Mutating a minibinder against a Spirosoma DUF2283 protein

The target is a DUF2283 domain-containing protein from Spirosoma.

Target sequence: MIKIHYDDKYEYYLSYFEGIPVKILRDRKTGEILFDAGSVAECLGYESTQAMMSDDQVLDTINQHTQETGTTPLRRI

Starting binder sequence: PNFYFFSAKFLLRLLRSLLLQLGLEQQQQQQEEAEDIDSAFSAFRSYPRVRRAYIALKKKKKKKKKKQ

Predicted complex (target, then binder):
């Protein structure tokens, strides 16, 4: 895993899963680890991020998380 | 443009749910949250190969059913 960049808010990391680049961030304020949704979709074999976000199981899990926490599991960077 | 990210906590929950749906993993105590980046990526690595195989098999079953 390679730390490729950082700014005031995030540390930017790159790793590879079966040759697929996976972009990962660490929130410097909270320590929270974040995975790029497009990278995840490719690793899971979806044709696109939108295809992943249209999967019923994915949508159900997102909705459960949102109801439990009051926040979306997606963060726009 | 806009880039969207999942929290690792949510992602691991999603991956665990997908594997349980496949019957490839027993319902297990969740283990703890991934607190550092190496642990989070290691946990992520363990799941996606299985999910990709499932999606491919599901697509094959749908094609075979439609041909009949």
């Amino acid at each position: 895993m390679i730390k490729i960049h950082y700014d005031d808010k995030y540390e930017y990391y790159l790793s590879y899963f079966e040759g697929i680049p996976v972009k990962i961030l660490r929130d410097r304020k909270t320590g929270e680890i974040l995975f790029d949704a497009g990278s995840v979709a490719e690793c899971l074999g979806y044709e696109s991020t939108q295809a992943m976000m249209s999967d019923d199981q994915v949508l159900d899990t997102i909705n459960q998380h949102t109801q439990e926490t009051g926040t979306t599991p997606l963060r726009r960077i | 443009p806009n880039f969207y990210f999942f929290s690792a906590k949510f992602l691991l929950r999603l991956l665990r749910s997908l594997l349980l749906q496949l019957g490839l993993e027993q319902q297990q105590q969740q283990q703890e949250e991934a607190e550092d980046i190496d642990s989070a990526f290691s946990a992520f690595r363990s799941y996606p190969r299985v999910r990709r195989a499932y999606i491919a098999l599901k697509k094959k079953k749908k094609k075979k059913k439609k041909k009949q």

All structures and binding outcomes described here come from computational prediction, and none has been measured.

The first variant, L14I, is predicted to be harmless. Leu14, on the binder's first helix, rests against target Val58 and Thr61, and isoleucine reaches the same pair. This patch appears to accept either shape of hydrophobic side chain. With nothing gained, the starting sequence remains the working design.

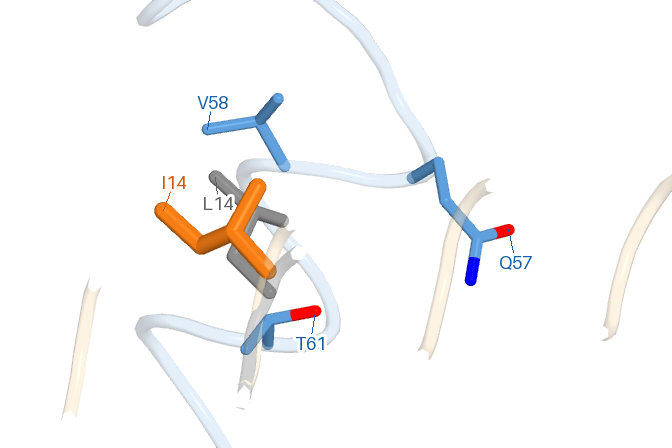
L14I, with the old side chain in gray, the new one in orange, and target Gln57, Val58 and Thr61 in blue. In every panel, a dashed line is a polar contact in that particular model; the text goes by what most predictions agree on, which may be fewer bonds.

With R13Q, computed binding stays about level. Binder Arg13 lies against target Thr61 and forms a salt bridge with target Glu68. Glutamine keeps the first contact and gives up the charge pair, which suggests that this bridge contributes little. The mutation is not kept.

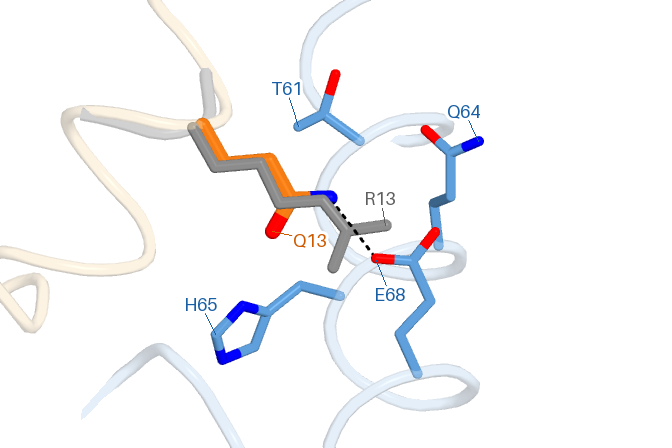
R13Q beside target Thr61, Gln64, His65 and Glu68.

L18N makes no appreciable difference to the modelled interface. Further along the first helix, binder Leu18 leans on target Gln57, whereas asparagine forms a hydrogen bond to it. A glutamine offers both methylene groups and an amide, so the two ways of meeting it may be worth about the same. Leucine stays.

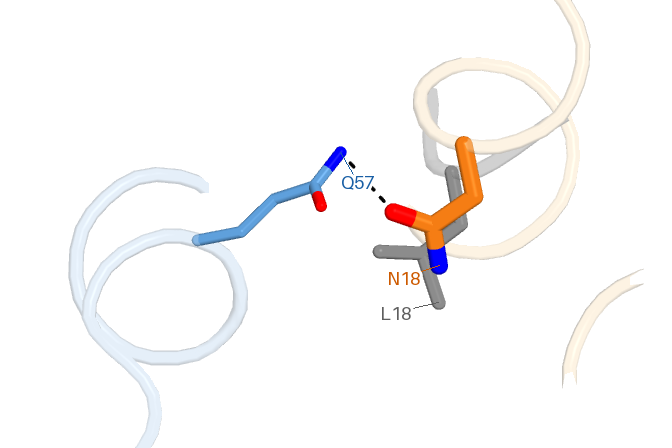
L18N next to target Gln57.

E35G is predicted to be helpful, and the variant becomes the working design. Glu35, in the loop between the binder's helices, has no lasting contact with the target, and glycine only grazes target Ile33. Elsewhere, binder Ser7 trades a backbone hydrogen bond with target Pro73 for contact with target Glu32. These contacts do not explain the gain, although glycine may let the loop turn more easily.

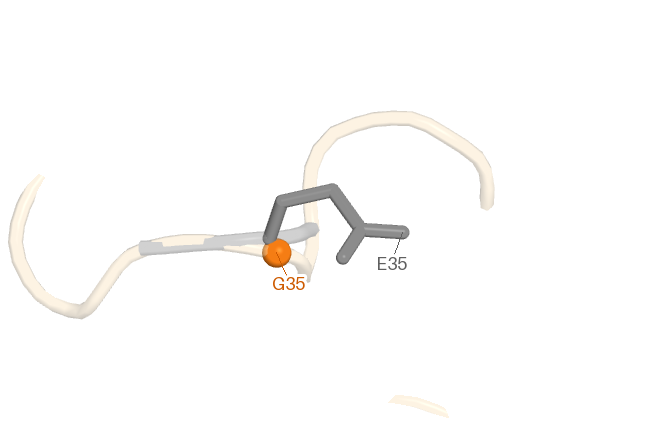
E35G, with no target residue near enough to be drawn.

Under R49H/R52L/I55Y, the modelled interface deteriorates. All three positions lie on the binder's second helix. Arg52 has the most to lose: a salt bridge to target Glu18, a hydrogen bond to the backbone of target Cys43, and packing against target Leu44 and Gly45. Binder Ile55 also meets that glycine, while binder Arg49 brushes target Phe17 and Glu18. None of the replacements holds a steady contact, and a new bridge from binder Arg51 to target Glu18 evidently does not compensate. The loss cannot be assigned to one mutation, and the variant is dropped.

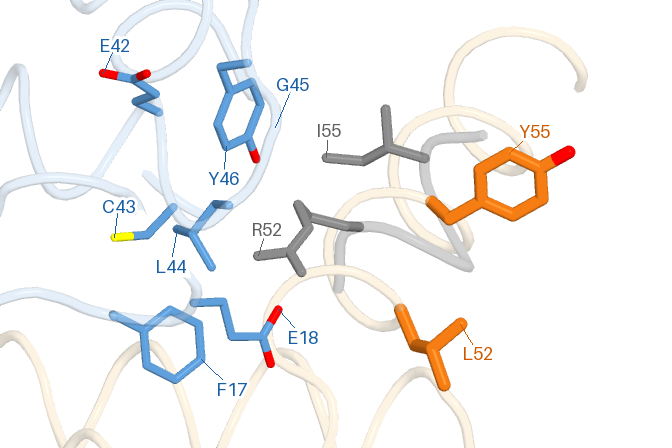
R52L and I55Y near target Phe17, Glu18 and the stretch from Glu42 to Tyr46.

P1S/P48A/R52K is superior by the score, and all three mutations are carried forward. At the binder's N terminus, serine just reaches target Ile77, where proline had no steady partner. In the second helix, binder Ala48 keeps proline's contact with target Phe17 but releases target Cys43 and Leu44, and binder Lys52 retains only the bridge to target Glu18. Meanwhile binder Phe44 picks up target Phe17 and Val40, and binder Ser7 regains its backbone bond. Replacing a helical proline with alanine could let the helix sit better, but this variant does not isolate that effect.

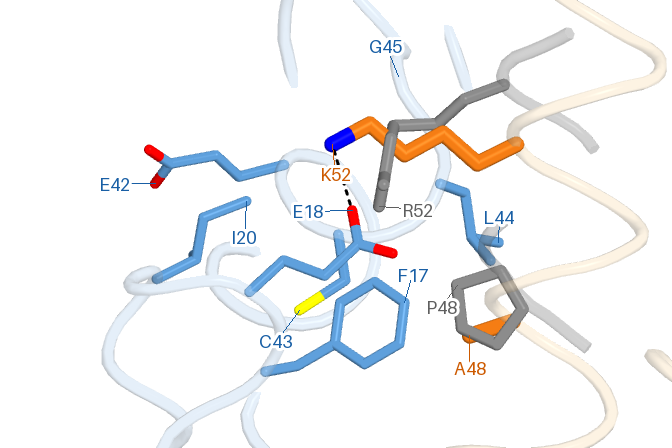
R52K and P48A with target Phe17, Glu18, Cys43, Leu44 and their neighbours.

Computed binding goes down with F5Y/A8R. On the binder's strand, tyrosine preserves everything Phe5 does, packing against target Leu25, Leu34, Phe35, Asp36 and Ile77 and pairing with the backbone of target Arg75. At the start of the first helix, arginine keeps Ala8's contacts with target Ile33 but loses target Phe35, and the backbone bond of neighbouring binder Ser7 disappears. A long charged side chain may fit poorly in alanine's place, or the added hydroxyl may be costly in largely nonpolar surroundings. Neither mutation is retained.

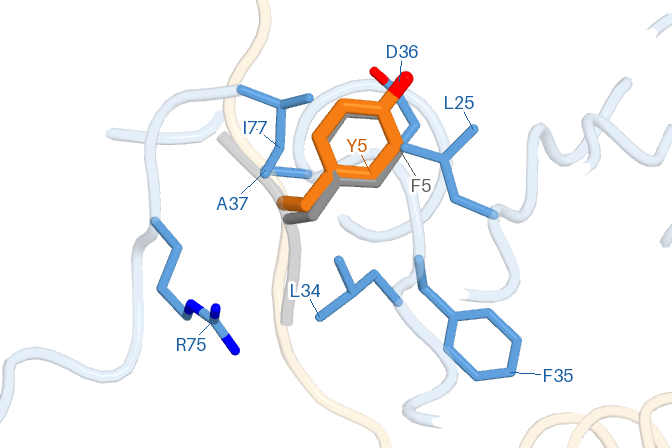
F5Y among target Leu25, Leu34, Phe35, Asp36, Arg75 and Ile77.

The reversion K52R is predicted to be neutral. Arginine keeps lysine's salt bridge with target Glu18, adds packing against target Phe17, Cys43 and Leu44, and hydrogen bonds to the target backbone at Glu42 and Cys43, while binder Phe44 loses target Phe17. The richer set of contacts brings no net benefit, so lysine stays. It also suggests that the earlier gain owes more to P1S, P48A or both than to R52K.

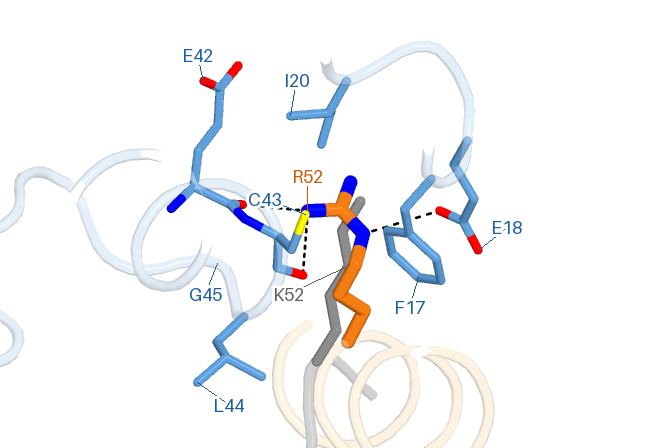
K52R alongside target Phe17, Glu18, Glu42, Cys43 and Leu44.

S1Q/F5S weakens the modelled interaction. Binder Gln1 loses the faint contact with target Ile77. Binder Ser5 still pairs with the backbone of target Arg75 and touches target Ile77, but it cannot cover target Leu25, Leu34, Phe35 and Asp36 as the phenyl ring does. Losing that broad packing is the likelier cause, though the two mutations are not tested apart. The working design is unchanged.

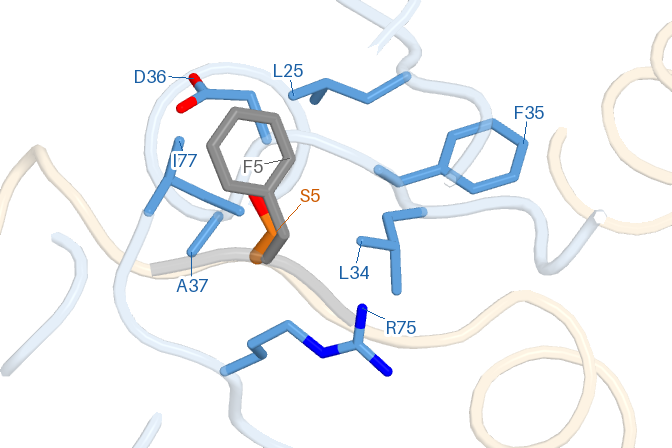
F5S with target Leu25, Leu34, Phe35, Asp36, Arg75 and Ile77.

S7D/F10N/F41I comes out about even with the working design. Binder Asp7 keeps the backbone bond to target Pro73 but brings a negative charge close to target Glu32. In the first helix, Asn10 holds target His65 and Pro73 while losing target Thr61 and Ile62. In the second, Ile41 holds target Met1 and Ile24 while losing target Ser15 and Val22. One would expect a penalty, and the contacts do not show why there is none. These two rings seem replaceable, at least in this combination, but the variant is not adopted.

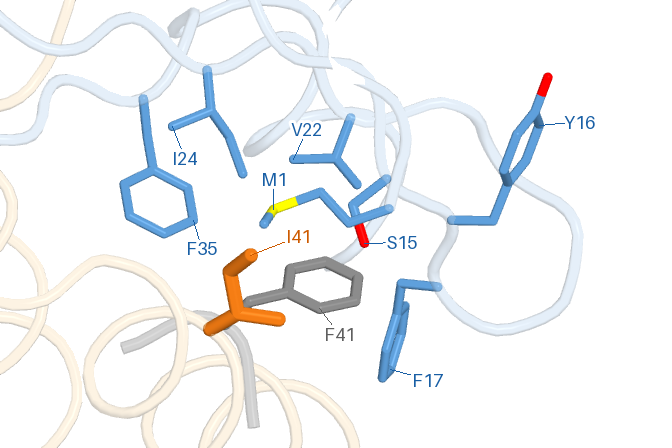
F41I near target Met1, Ser15, Val22, Ile24 and Phe35.

With S7P/R51A the modelled interface improves, and both mutations enter the working design. Proline, at the end of the binder's strand, has no amide hydrogen; it gives up serine's backbone bond to target Pro73 and nestles against target Leu34 and Arg75. In the second helix, Ala51 barely reaches target Leu44, abandoning arginine's salt bridge to target Asp55 and its hydrogen bonds to target Tyr46 and Gln57. Binder Tyr54 now engages that glutamine, and binder Phe41 gains target Phe35. Proline may stiffen the junction of strand and helix, and alanine may make room for neighbours, but their contributions cannot be separated.

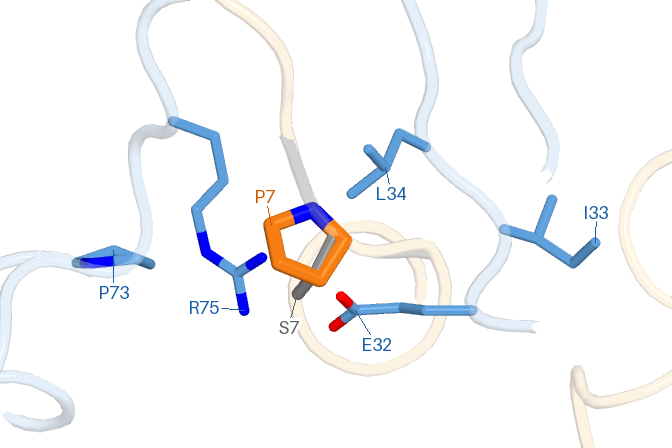
S7P beside target Glu32, Ile33, Leu34, Pro73 and Arg75.

Y4F/S17R/K58R leaves computed binding essentially where it was. Like tyrosine, binder Phe4 pairs with the backbone of target Ala37 and lies against target Leu74 and Arg76, so the hydroxyl looks dispensable. Binder Arg17 replaces serine's hydrogen bond to target Thr61 with packing and bonds to target Gln64. Binder Arg58 repeats lysine's salt bridge to target Asp55 and hydrogen bond to target Gln57. None of the three is taken up.

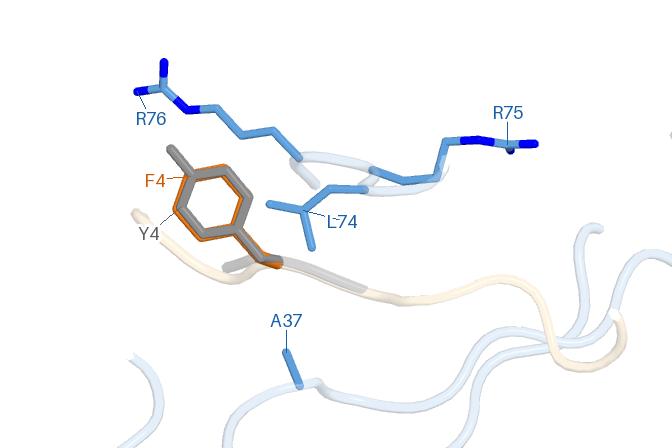
Y4F with target Ala37, Leu74, Arg75 and Arg76.

D36T is predicted to be harmless. Aspartate and threonine both merely skim target Ile33 from the binder's loop, so the charge here probably matters little to the interface. The working design keeps aspartate.

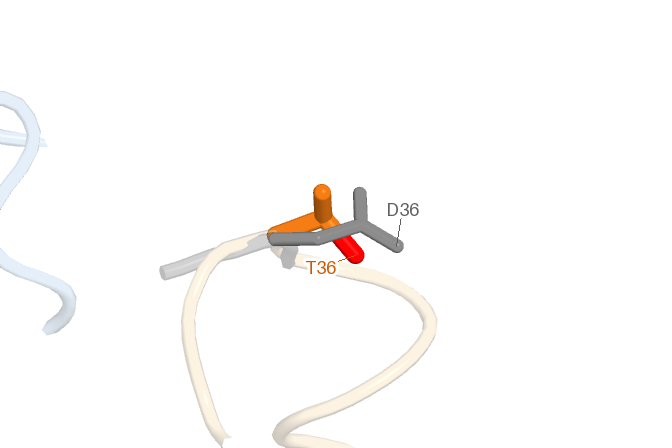
D36T, with no target residue close enough to appear.

F6T/A8E/R45H is inferior by the score. In the working design, binder Phe6 pairs with the backbone of target Phe35 and sets its ring against target Ala37, Met52 and Leu74. Threonine instead touches target Leu34 and pairs with target Pro73. The strand slips in register: target Ala37 now bonds to binder Phe3 in place of Tyr4, and target Ile77 to binder Asn2 in place of Phe3. Binder Glu8 loses alanine's backbone bond to target Ile33 and most of its packing, while binder His45 meets target Phe17 more fully than arginine does. The disturbed pairing plausibly explains the loss, whether it stems from the missing ring, the new charge or both. The variant is set aside.

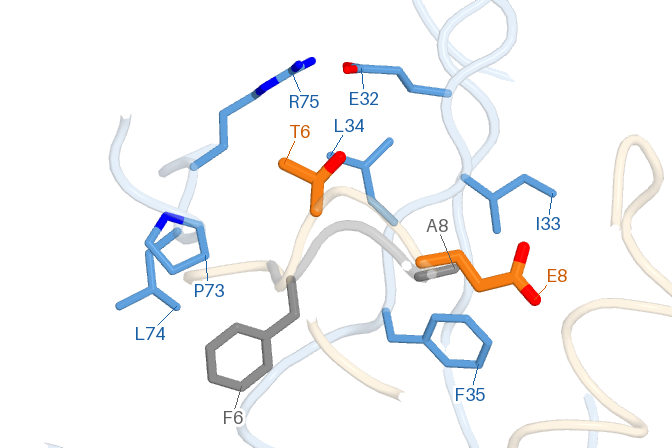
F6T and A8E with the target segments Glu32 to Phe35 and Pro73 to Arg75.

The modelled interaction is about as strong with I37P/K58R as without. At the start of the binder's second helix, proline keeps isoleucine's contacts with target Met1, Tyr13 and Ile33 but loses target Ile24. Nearby, the backbone of binder Gly35 gains hydrogen bonds to target Arg26 and Gly31, and binder Arg58 again behaves like lysine. Proline is generally tolerated in a helix's first turn, which may be why it costs nothing here. Neither mutation is carried forward.

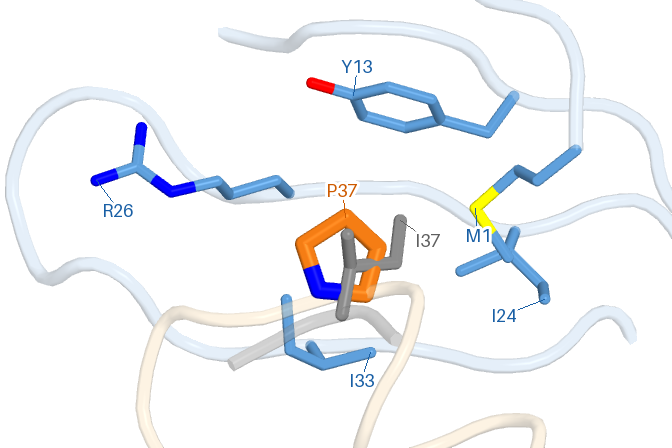
I37P among target Met1, Tyr13, Ile24, Arg26 and Ile33.

L14V/A48L sends computed binding sharply down and is discarded. Binder Val14 still touches target Val58 and Thr61. Binder Leu48 extends beyond alanine's partner, target Phe17, to target Cys43 and Leu44, but binder Phe44 loses target Phe17 and Cys43, and binder Ala40 loses target Phe35. The original proline reached the same three residues, so the trouble is more likely leucine's bulk wedging the second helix away. Valine, being shorter than leucine and less suited to a helix, may share the blame.

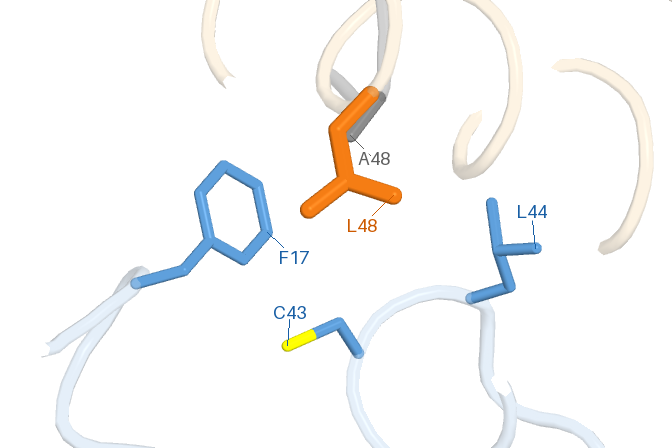
A48L facing target Phe17, Cys43 and Leu44.

Y4F/K59R has no clear effect on the modelled interface. Binder Phe4 again reproduces tyrosine's contacts, and in the second helix Arg59 hydrogen bonds to the backbone of target Gly45 just as lysine does. Both exchanges preserve the chemistry the target appears to use, and neither is kept.

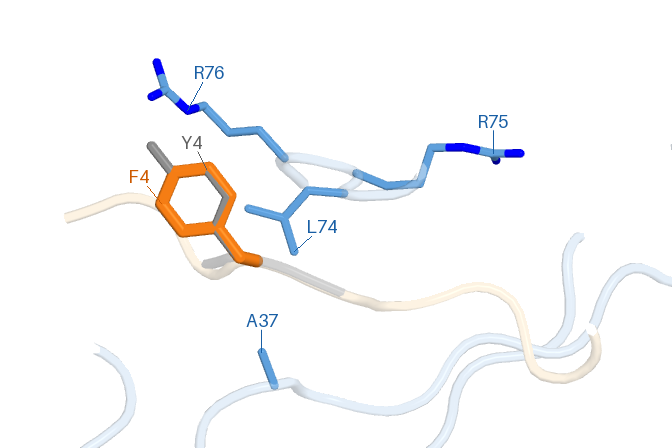
Y4F next to target Ala37, Leu74, Arg75 and Arg76.

The best design overall carries P1S/S7P/E35G/P48A/R51A/R52K. It is far superior to the starting design by the score, and its interface is predicted with confidence.

Final binder sequence: SNFYFFPAKFLLRLLRSLLLQLGLEQQQQQQEEAGDIDSAFSAFRSYARVAKAYIALKKKKKKKKKKQ

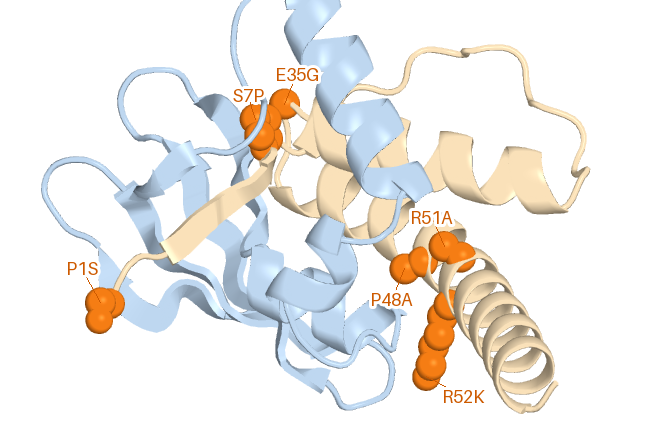
The whole final complex, with the target in pale blue, the binder in pale orange and the side chains that differ from the start as orange spheres.

The predictions favor a binder whose residues 3 to 8 pair, backbone to backbone, with target Ile33, Phe35, Ala37, Arg75 and Ile77. The preferred designs have phenylalanine at binder positions 5 and 6 to cover the hydrophobic surfaces there, and a small alanine at 8. Position 4 takes tyrosine or phenylalanine. In the first helix, binder Leu11 and Leu15 supply hydrophobic packing, though neither is varied, and position 14 accepts leucine or isoleucine. Positions 10, 13, 17 and 18 tolerate polar replacements.

Along the second helix, the predictions favor keeping binder Ala40 against target Phe35 and binder Phe44 against target Phe17, Phe35 and Cys43, with alanine at 48. Either lysine or arginine serves at binder positions 52 and 58, opposite target Glu18 and Asp55 respectively. Glycine at binder position 35 is predicted to help by itself, and proline at 7 together with alanine at 51.

The changes to avoid, each seen only in combination with others, are small polar residues at binder positions 5 or 6, a charged residue at 8, a bulky one at 48, and loss of the positive charge at 52. Extra contacts alone do not promise stronger computed binding, since every improvement here includes exchanging a side chain for a smaller one.